User: The target is acyl carrier protein from Hyphomicrobiales: MSDVSQRLMQLLEKQTGKSFADLDPATEFEAMGIDSFDFIELLFLIEDEFGVEIDYRANDVASRLKRVGDVVAIVEERVAAKDEGMMMGALPAAAS

The starting nanobody, numbered sequentially, is: EVQLVESGGGLVQAGGSLRLSCVASGITYPSSLMAWYRQPPGNERDWVATITVVSPFYADSVKGRFTVSRDNAKNTLYLQMNSLEPEDTATYYCWDQEDDIWGQGTLVTVSS

Structure prediction before any mutation:
Amino acid sequence: MSDVSQRLMQLLEKQTGKSFADLDPATEFEAMGIDSFDFIELLFLIEDEFGVEIDYRANDVASRLKRVGDVVAIVEERVAAKDEGMMMGALPAAAS
Amino acid sequence: EVQLVESGGGLVQAGGSLRLSCVASGITYPSSLMAWYRQPPGNERDWVATITVVSPFYADSVKGRFTVSRDNAKNTLYLQMNSLEPEDTATYYCWDQEDDIWGQGTLVTVSS
């Protein structure tokens, strides 16, 4: 299990109050009882935690980021792209 | 049109192994996340394993026995199932997160 996915699951549990002992990526956020405000806050927390941008609009959120797996996929993709750029010439940050 | 086709299912004795394949056709790019699910006879569909661009995840019931992998050049998702138990009997489905589509399923029967 990657560090990104584990940190992401911790954020999801904190925000929703639900346990993700078994990750089911097809689970819809609406089925978990997560309203639009909670979901937008979740995205903001994710962007801040990982230092990435997740572009969204109301229609895009409803159609493209409706399931847990949608968020996992985009976050891991953005973090991988960020880490690749950092490896090309960046000095390691202090312990983070 | 994007389609997923599972194969490799069949009848196997307890303790045996099977390797399932899920071939994606009509895809122009590999999906960032794919998953295996299973539906035991008369029961709900359960999540089995996920693979992302980074690493795999497994349900607790299959950890150490099943391995998910993929070959992006062939647009194929695999599930290696070892130490099979009768409780693993189910129709196995693959799911493609990007297109939100499911395959038709492949039946695995594990006899004691």

Model: Every structure and binding outcome discussed here is a computed prediction, not a measurement.

User: What happens with glutamine in place of nanobody Leu33, valine in place of Phe57 and asparagine in place of Gln97? Leu33 contacts target Gly69, Val72 and Ala73, Phe57 meets target Ser5, and Gln97 hydrogen-bonds to target Asp70.

Model: Computed binding goes down, and the mutant cannot be placed reliably. Reduced nonpolar contact may contribute, but the substitutions cannot be separated.

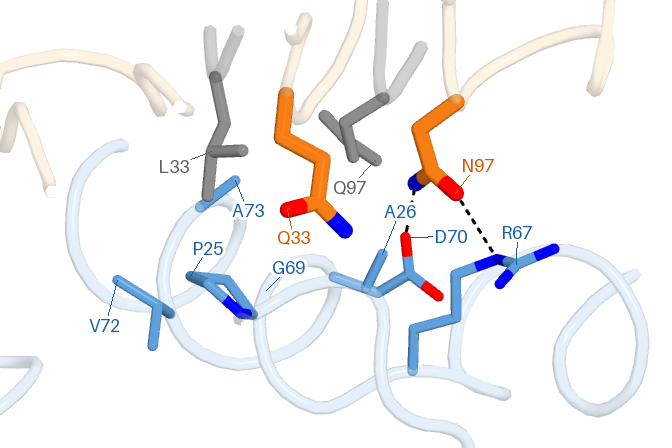
Gln33 and Asn97 near target Gly69, Asp70 and Val72, with old side chains gray, new ones orange and target residues blue. Each close-up shows one of several predicted models, with close polar atoms joined by dashes; the discussion ignores those that don't recur across predictions.

User: What about valine in place of Thr52, leucine in place of Val53 and phenylalanine in place of Gln97? Thr52 hydrogen-bonds to target Glu76, Val53 grazes target Glu76 and Glu77, and Gln97 bonds to target Asp70.

Model: This is a large predicted loss, with no dependable binding geometry. Phenylalanine cannot hydrogen-bond to the aspartate, which is one possible cause.

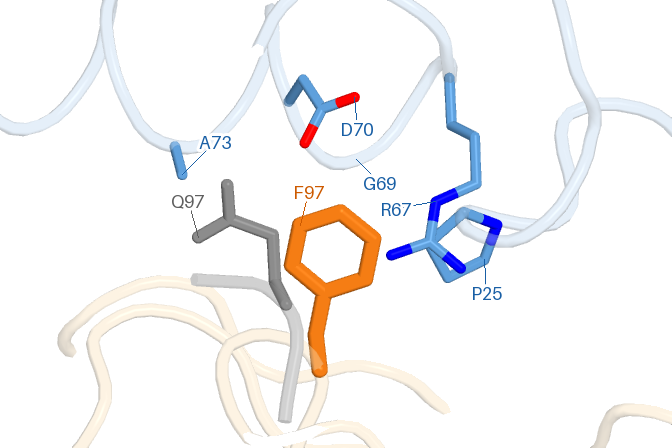
Phe97 near target Arg67 and Asp70.

User: And leucine in place of Pro30, with threonine in place of Val54? Pro30 has no lasting contact, while Val54 rests against target Ser2 and Glu76.

Model: The pair is predicted to be tolerated. Leu30 stays clear, and Thr54 hydrogen-bonds to target Glu76, perhaps just offsetting the lost packing.

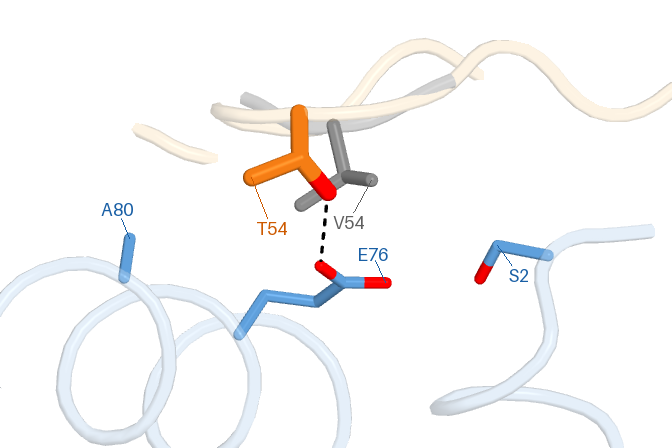
Thr54 near target Ser2 and Glu76.

User: How does methionine in place of Phe57 fare with arginine in place of Gln97? The old residues meet target Ser5 and Asp70, respectively.

Model: Computed binding hardly moves. Met57 keeps its contact, while Arg97 forms a salt bridge with target Asp70 and touches Gly69 and Ala73. Exposed salt bridges often add little, since water competes for both charges.

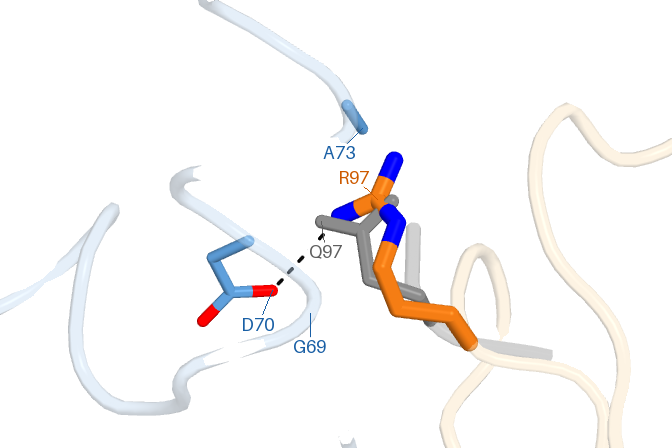
Arg97 beside target Gly69, Asp70 and Ala73.

User: Suppose we put phenylalanine in place of Thr52, asparagine in place of Ala59 and tyrosine in place of Trp95? Thr52 bonds to target Glu76, Ala59 skims target Asp22, and Trp95 covers target Pro25, Ala26 and Arg67.

Model: The mutant is expected to be a much weaker binder, and its placement is uncertain. Crowding at 52 or a smaller ring at 95 could be responsible.

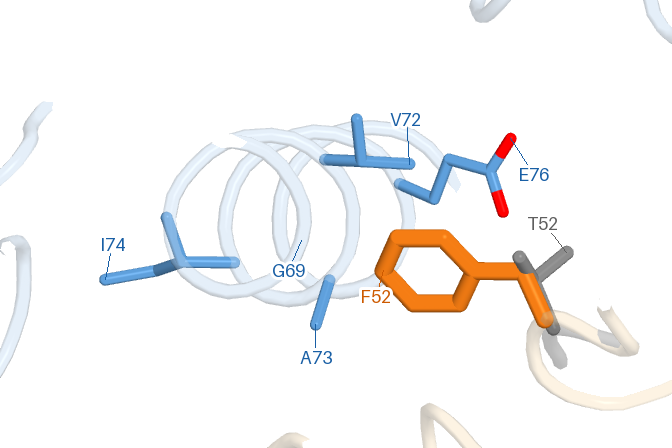
Phe52 overlaid on the parent's pose, near target Val72, Ala73 and Glu76.

User: What of proline in place of Ser32, a CDR1 residue that brushes target Ala73 and Glu77?

Model: It is computed to be neutral. Pro32 only grazes target Ala73, so this position probably contributes little.

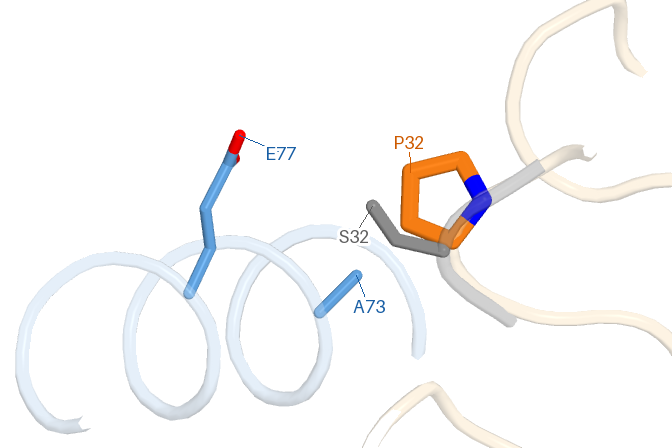
Pro32 near target Ala73 and Glu77.

User: And leucine in place of Val54, with glutamine in place of Ser55? Val54 contacts target Ser2 and Glu76, and Ser55 lightly touches that serine.

Model: There is no appreciable predicted change. Leu54 meets target Val4 and Glu76, and Gln55 hydrogen-bonds to the target's Ser2 backbone. The chain end may be too mobile to reward these contacts.

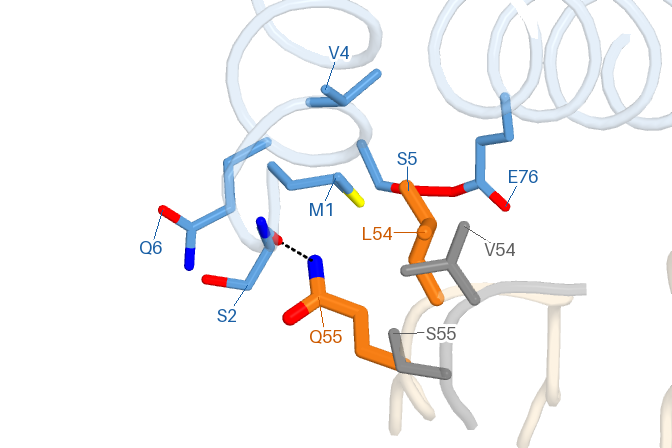
Leu54 and Gln55 near target Ser2, Val4 and Glu76.

User: What does valine in place of Thr52 do alone? This CDR2 threonine hydrogen-bonds to target Glu76.

Model: Computed binding goes up, and this mutant becomes the parent. The nanobody shifts, seating Val52 against target Pro25, Gly69, Val72 and Ala73, while its Trp47 and Thr50 gain hydrogen bonds to target Asp24. Swapping a hydroxyl for a methyl probably suits this nonpolar patch. The earlier loss involving Val52 therefore seems to depend on the accompanying substitutions.

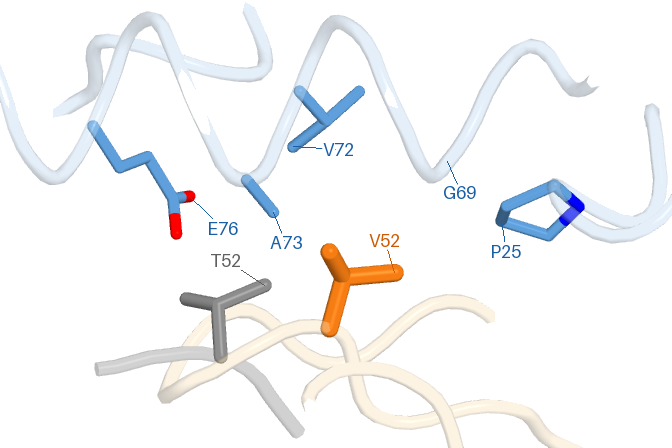
Val52 among target Pro25, Gly69, Val72 and Ala73.

User: Now glycine in place of Pro30, and glutamine in place of Thr50? Pro30 has no steady partner, whereas Thr50 bonds to target Asp24 and lies against Pro25.

Model: The pair is predicted to be damaging. Gly30 stays clear, Gln50 makes only glancing contacts, and the pose shifts, costing Thr50's and Trp47's bonds to target Asp24. Glutamine may be too long, though glycine could also loosen CDR1.

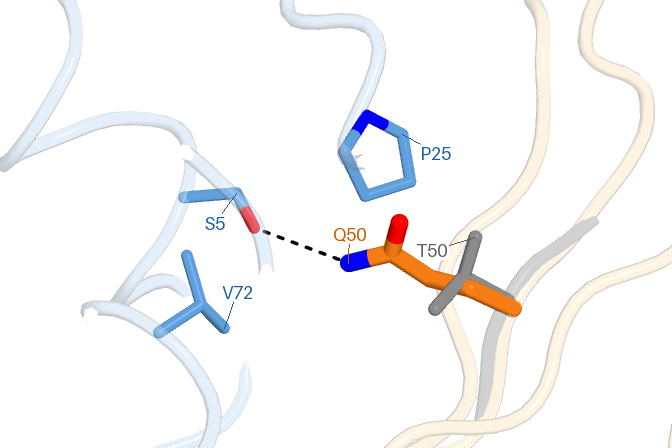
Gln50 near target Ser5, Pro25 and Val72, with the parent overlaid on the new pose.

User: How about leucine in place of the noncontacting Pro30, plus methionine in place of Leu33, which now contacts target Gly69?

Model: That gives a predicted gain, and both carry forward. Leu30 still has no steady contact, but Met33 spans target Pro25, Arg67 and Gly69, although the Trp47 and Thr50 bonds to target Asp24 disappear. Methionine's flexible reach is a plausible explanation, but it is not tested alone.

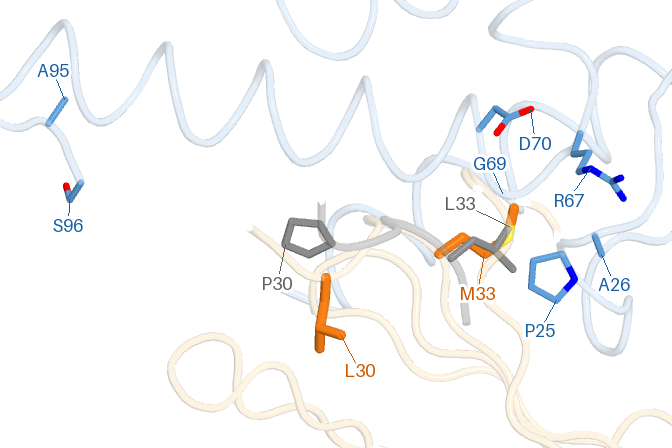
Leu30 and Met33, shown with target Pro25, Arg67 and Gly69.

User: What about serine in place of Val53, isoleucine in place of Val54 and alanine in place of Phe57? Val53 lies along target Ala73, Glu76 and Glu77, Val54 grazes that Glu76, and Phe57 now covers target Pro25 and Val72.

Model: Computed binding falls sharply. Ser53 loses contact, Ile54 remains peripheral, and Ala57 no longer reaches target Val72. Shrinking two hydrophobic side chains likely leaves too little surface buried.

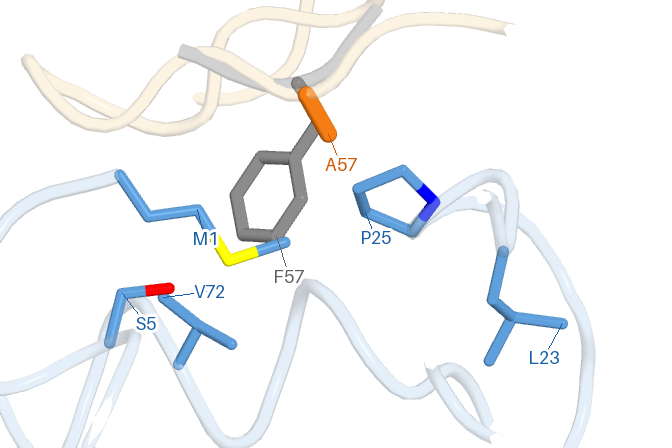
Ala57 near target Pro25 and Val72.

User: And threonine in place of Val54, glutamine in place of Ser55 and leucine in place of Phe57? Val54 skims target Glu76, Ser55 now hydrogen-bonds to target Ser5 and Glu76, and Phe57 covers target Pro25 and Val72.

Model: These are computed to be strongly unfavorable. Thr54 has no lasting contact, Gln55 loses both bonds, and Leu57 misses target Val72. Thr54 and Gln55 are tolerated in earlier mutants, so either the ring matters or the shifted pose demands a short residue at 55.

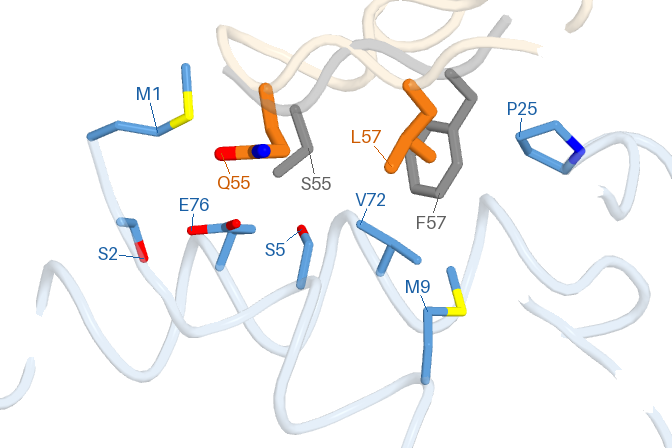
Gln55 and Leu57 near target Ser5, Pro25, Val72 and Glu76.

User: What follows from arginine in place of Ser32, glutamate in place of Met33 and methionine in place of Phe57? Ser32 now bonds to target Glu77, Met33 spans target Pro25, Arg67 and Gly69, and Phe57 meets target Pro25 and Val72.

Model: A large predicted loss follows, with no trustworthy pose. Burying glutamate near target Pro25 and Asp70 could be costly, though the other substitutions may contribute.

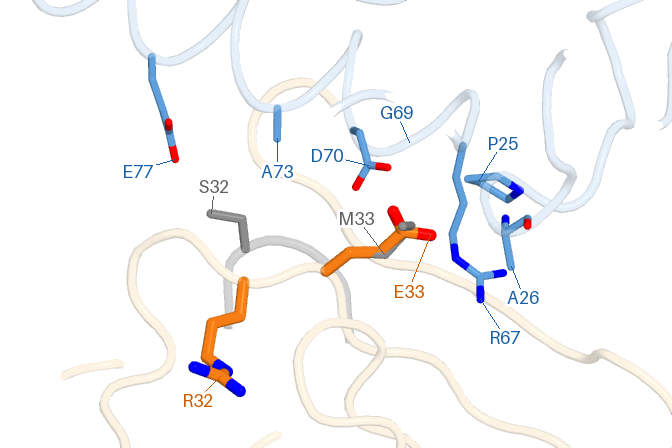
Arg32 and Glu33 overlaid on the parent's pose, near target Pro25, Asp70 and Glu77.

User: What about just leucine in place of Val53, which contacts target Ala73, Glu76 and Glu77?

Model: It is predicted to be tolerated. Leu53 keeps target Ala73 and Glu77. Nanobody Trp47 and Thr50 regain their bonds to target Asp24, while Ser32 loses its bond, perhaps an even trade.

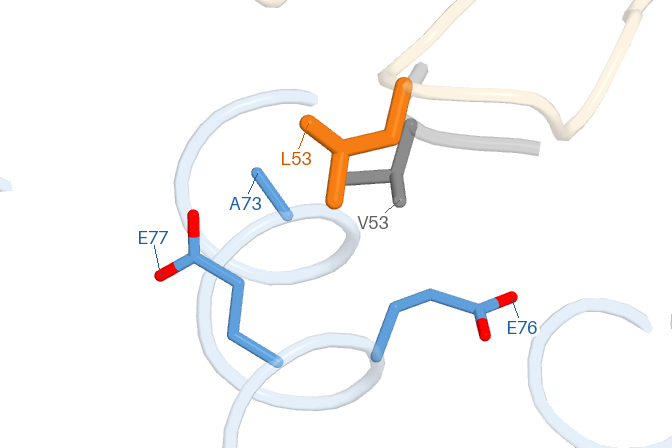
Leu53 beside target Ala73, Glu76 and Glu77.

User: And leucine in place of Val53 together with proline in place of Ser32, the partner of target Glu77?

Model: Computed binding stays level with the parent. Leu53 sits as before, and Pro32 merely brushes target Ala73, suggesting the serine's hydrogen bond is dispensable.

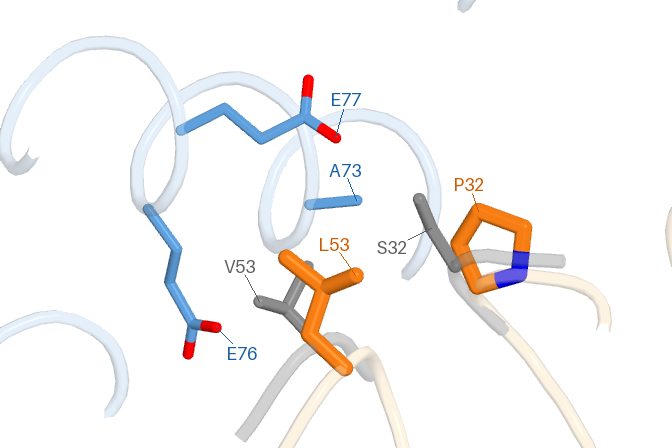
Pro32 and Leu53 near target Ala73 and Glu77.

User: How do leucine in place of Val53, threonine in place of Val54 and leucine in place of Pro56 fare? Val53 lies on the target's Ala73–Glu77 stretch, Val54 grazes its Glu76, and Pro56 has no steady contact.

Model: This mutant is expected to be a stronger binder and becomes the parent. Leu53 retains the packing, Thr54 grips target Glu76 through backbone and side-chain hydrogen bonds, and Leu56 brushes target Met1. Removing proline may let CDR2 settle against the glutamate, but the credit belongs to the combination.

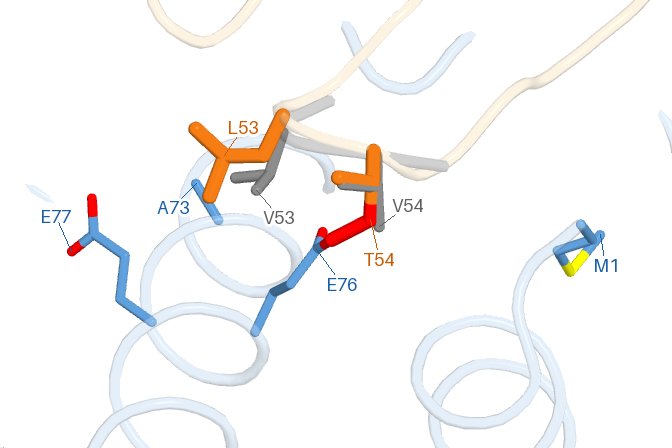
Leu53 and Thr54 near target Ala73, Glu76 and Glu77.

User: What about serine in place of Thr50, which bonds to target Asp24 and touches Pro25?

Model: Predicted binding is essentially unchanged. Ser50 keeps the packing without the bond, so compactness may matter more here than hydrogen bonding.

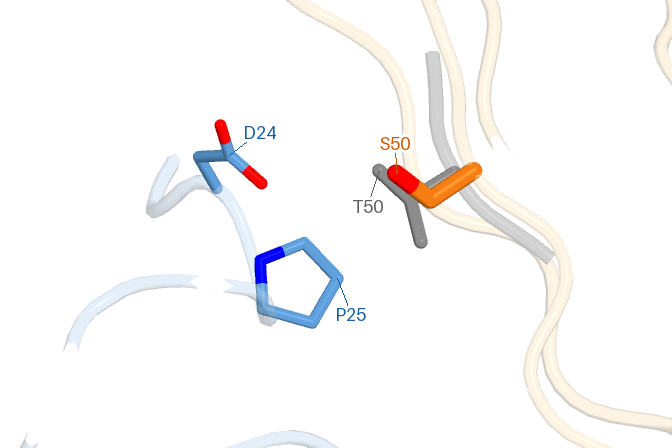
Ser50 beside target Asp24 and Pro25.

User: And serine in place of Tyr29, which has no lasting target contact?

Model: That is computed to be neutral, presumably because Ser29 also stays away from the interface.

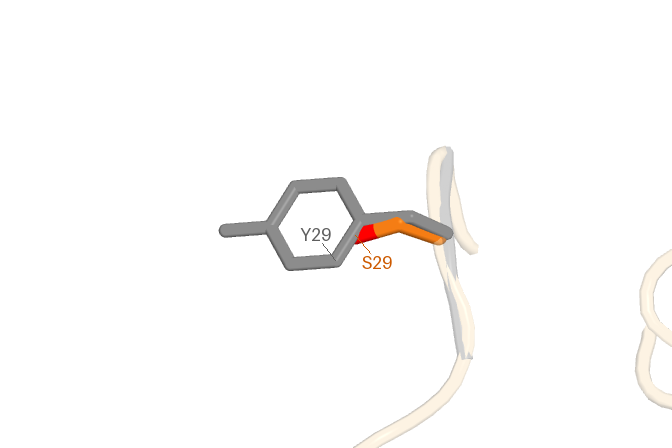
Ser29, with no target residue close enough to draw.

User: Which design comes out best, and what does this target want?

Model: The best carries Leu30, Met33, Val52, Leu53, Thr54 and Leu56: EVQLVESGGGLVQAGGSLRLSCVASGITYLSSMMAWYRQPPGNERDWVATIVLTSLFYADSVKGRFTVSRDNAKNTLYLQMNSLEPEDTATYYCWDQEDDIWGQGTLVTVSS

It is expected to be a much stronger binder than the start, though the modelled interface is only moderately certain.

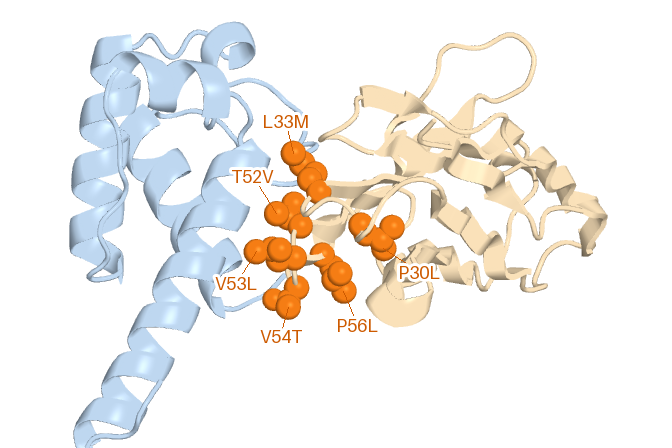
The final complex, target pale blue and nanobody pale orange, with changed side chains as orange spheres.

The predictions favor hydrophobic cover for target Pro25, Gly69, Val72 and Ala73: a small nonpolar valine at nanobody position 52, the only gain isolated, flanked by Met33, valine or leucine at 53, and Phe57. Around this patch, they favor a compact residue at 50 and short hydrogen-bond donors, Thr54 and Ser55, facing target Glu76. Nanobody Tyr37 and Trp47 bond to target Asp24, Lys63 pairs with target Asp22, and Trp95 covers target Ala26 and Arg67. Positions 29 and 32 appear permissive.

The predictions argue against polar or charged residues at 33, aromatic rings at 52 or 97, glutamine at 50, and shrinking 53 or 57, although each warning rests on mutants with several substitutions.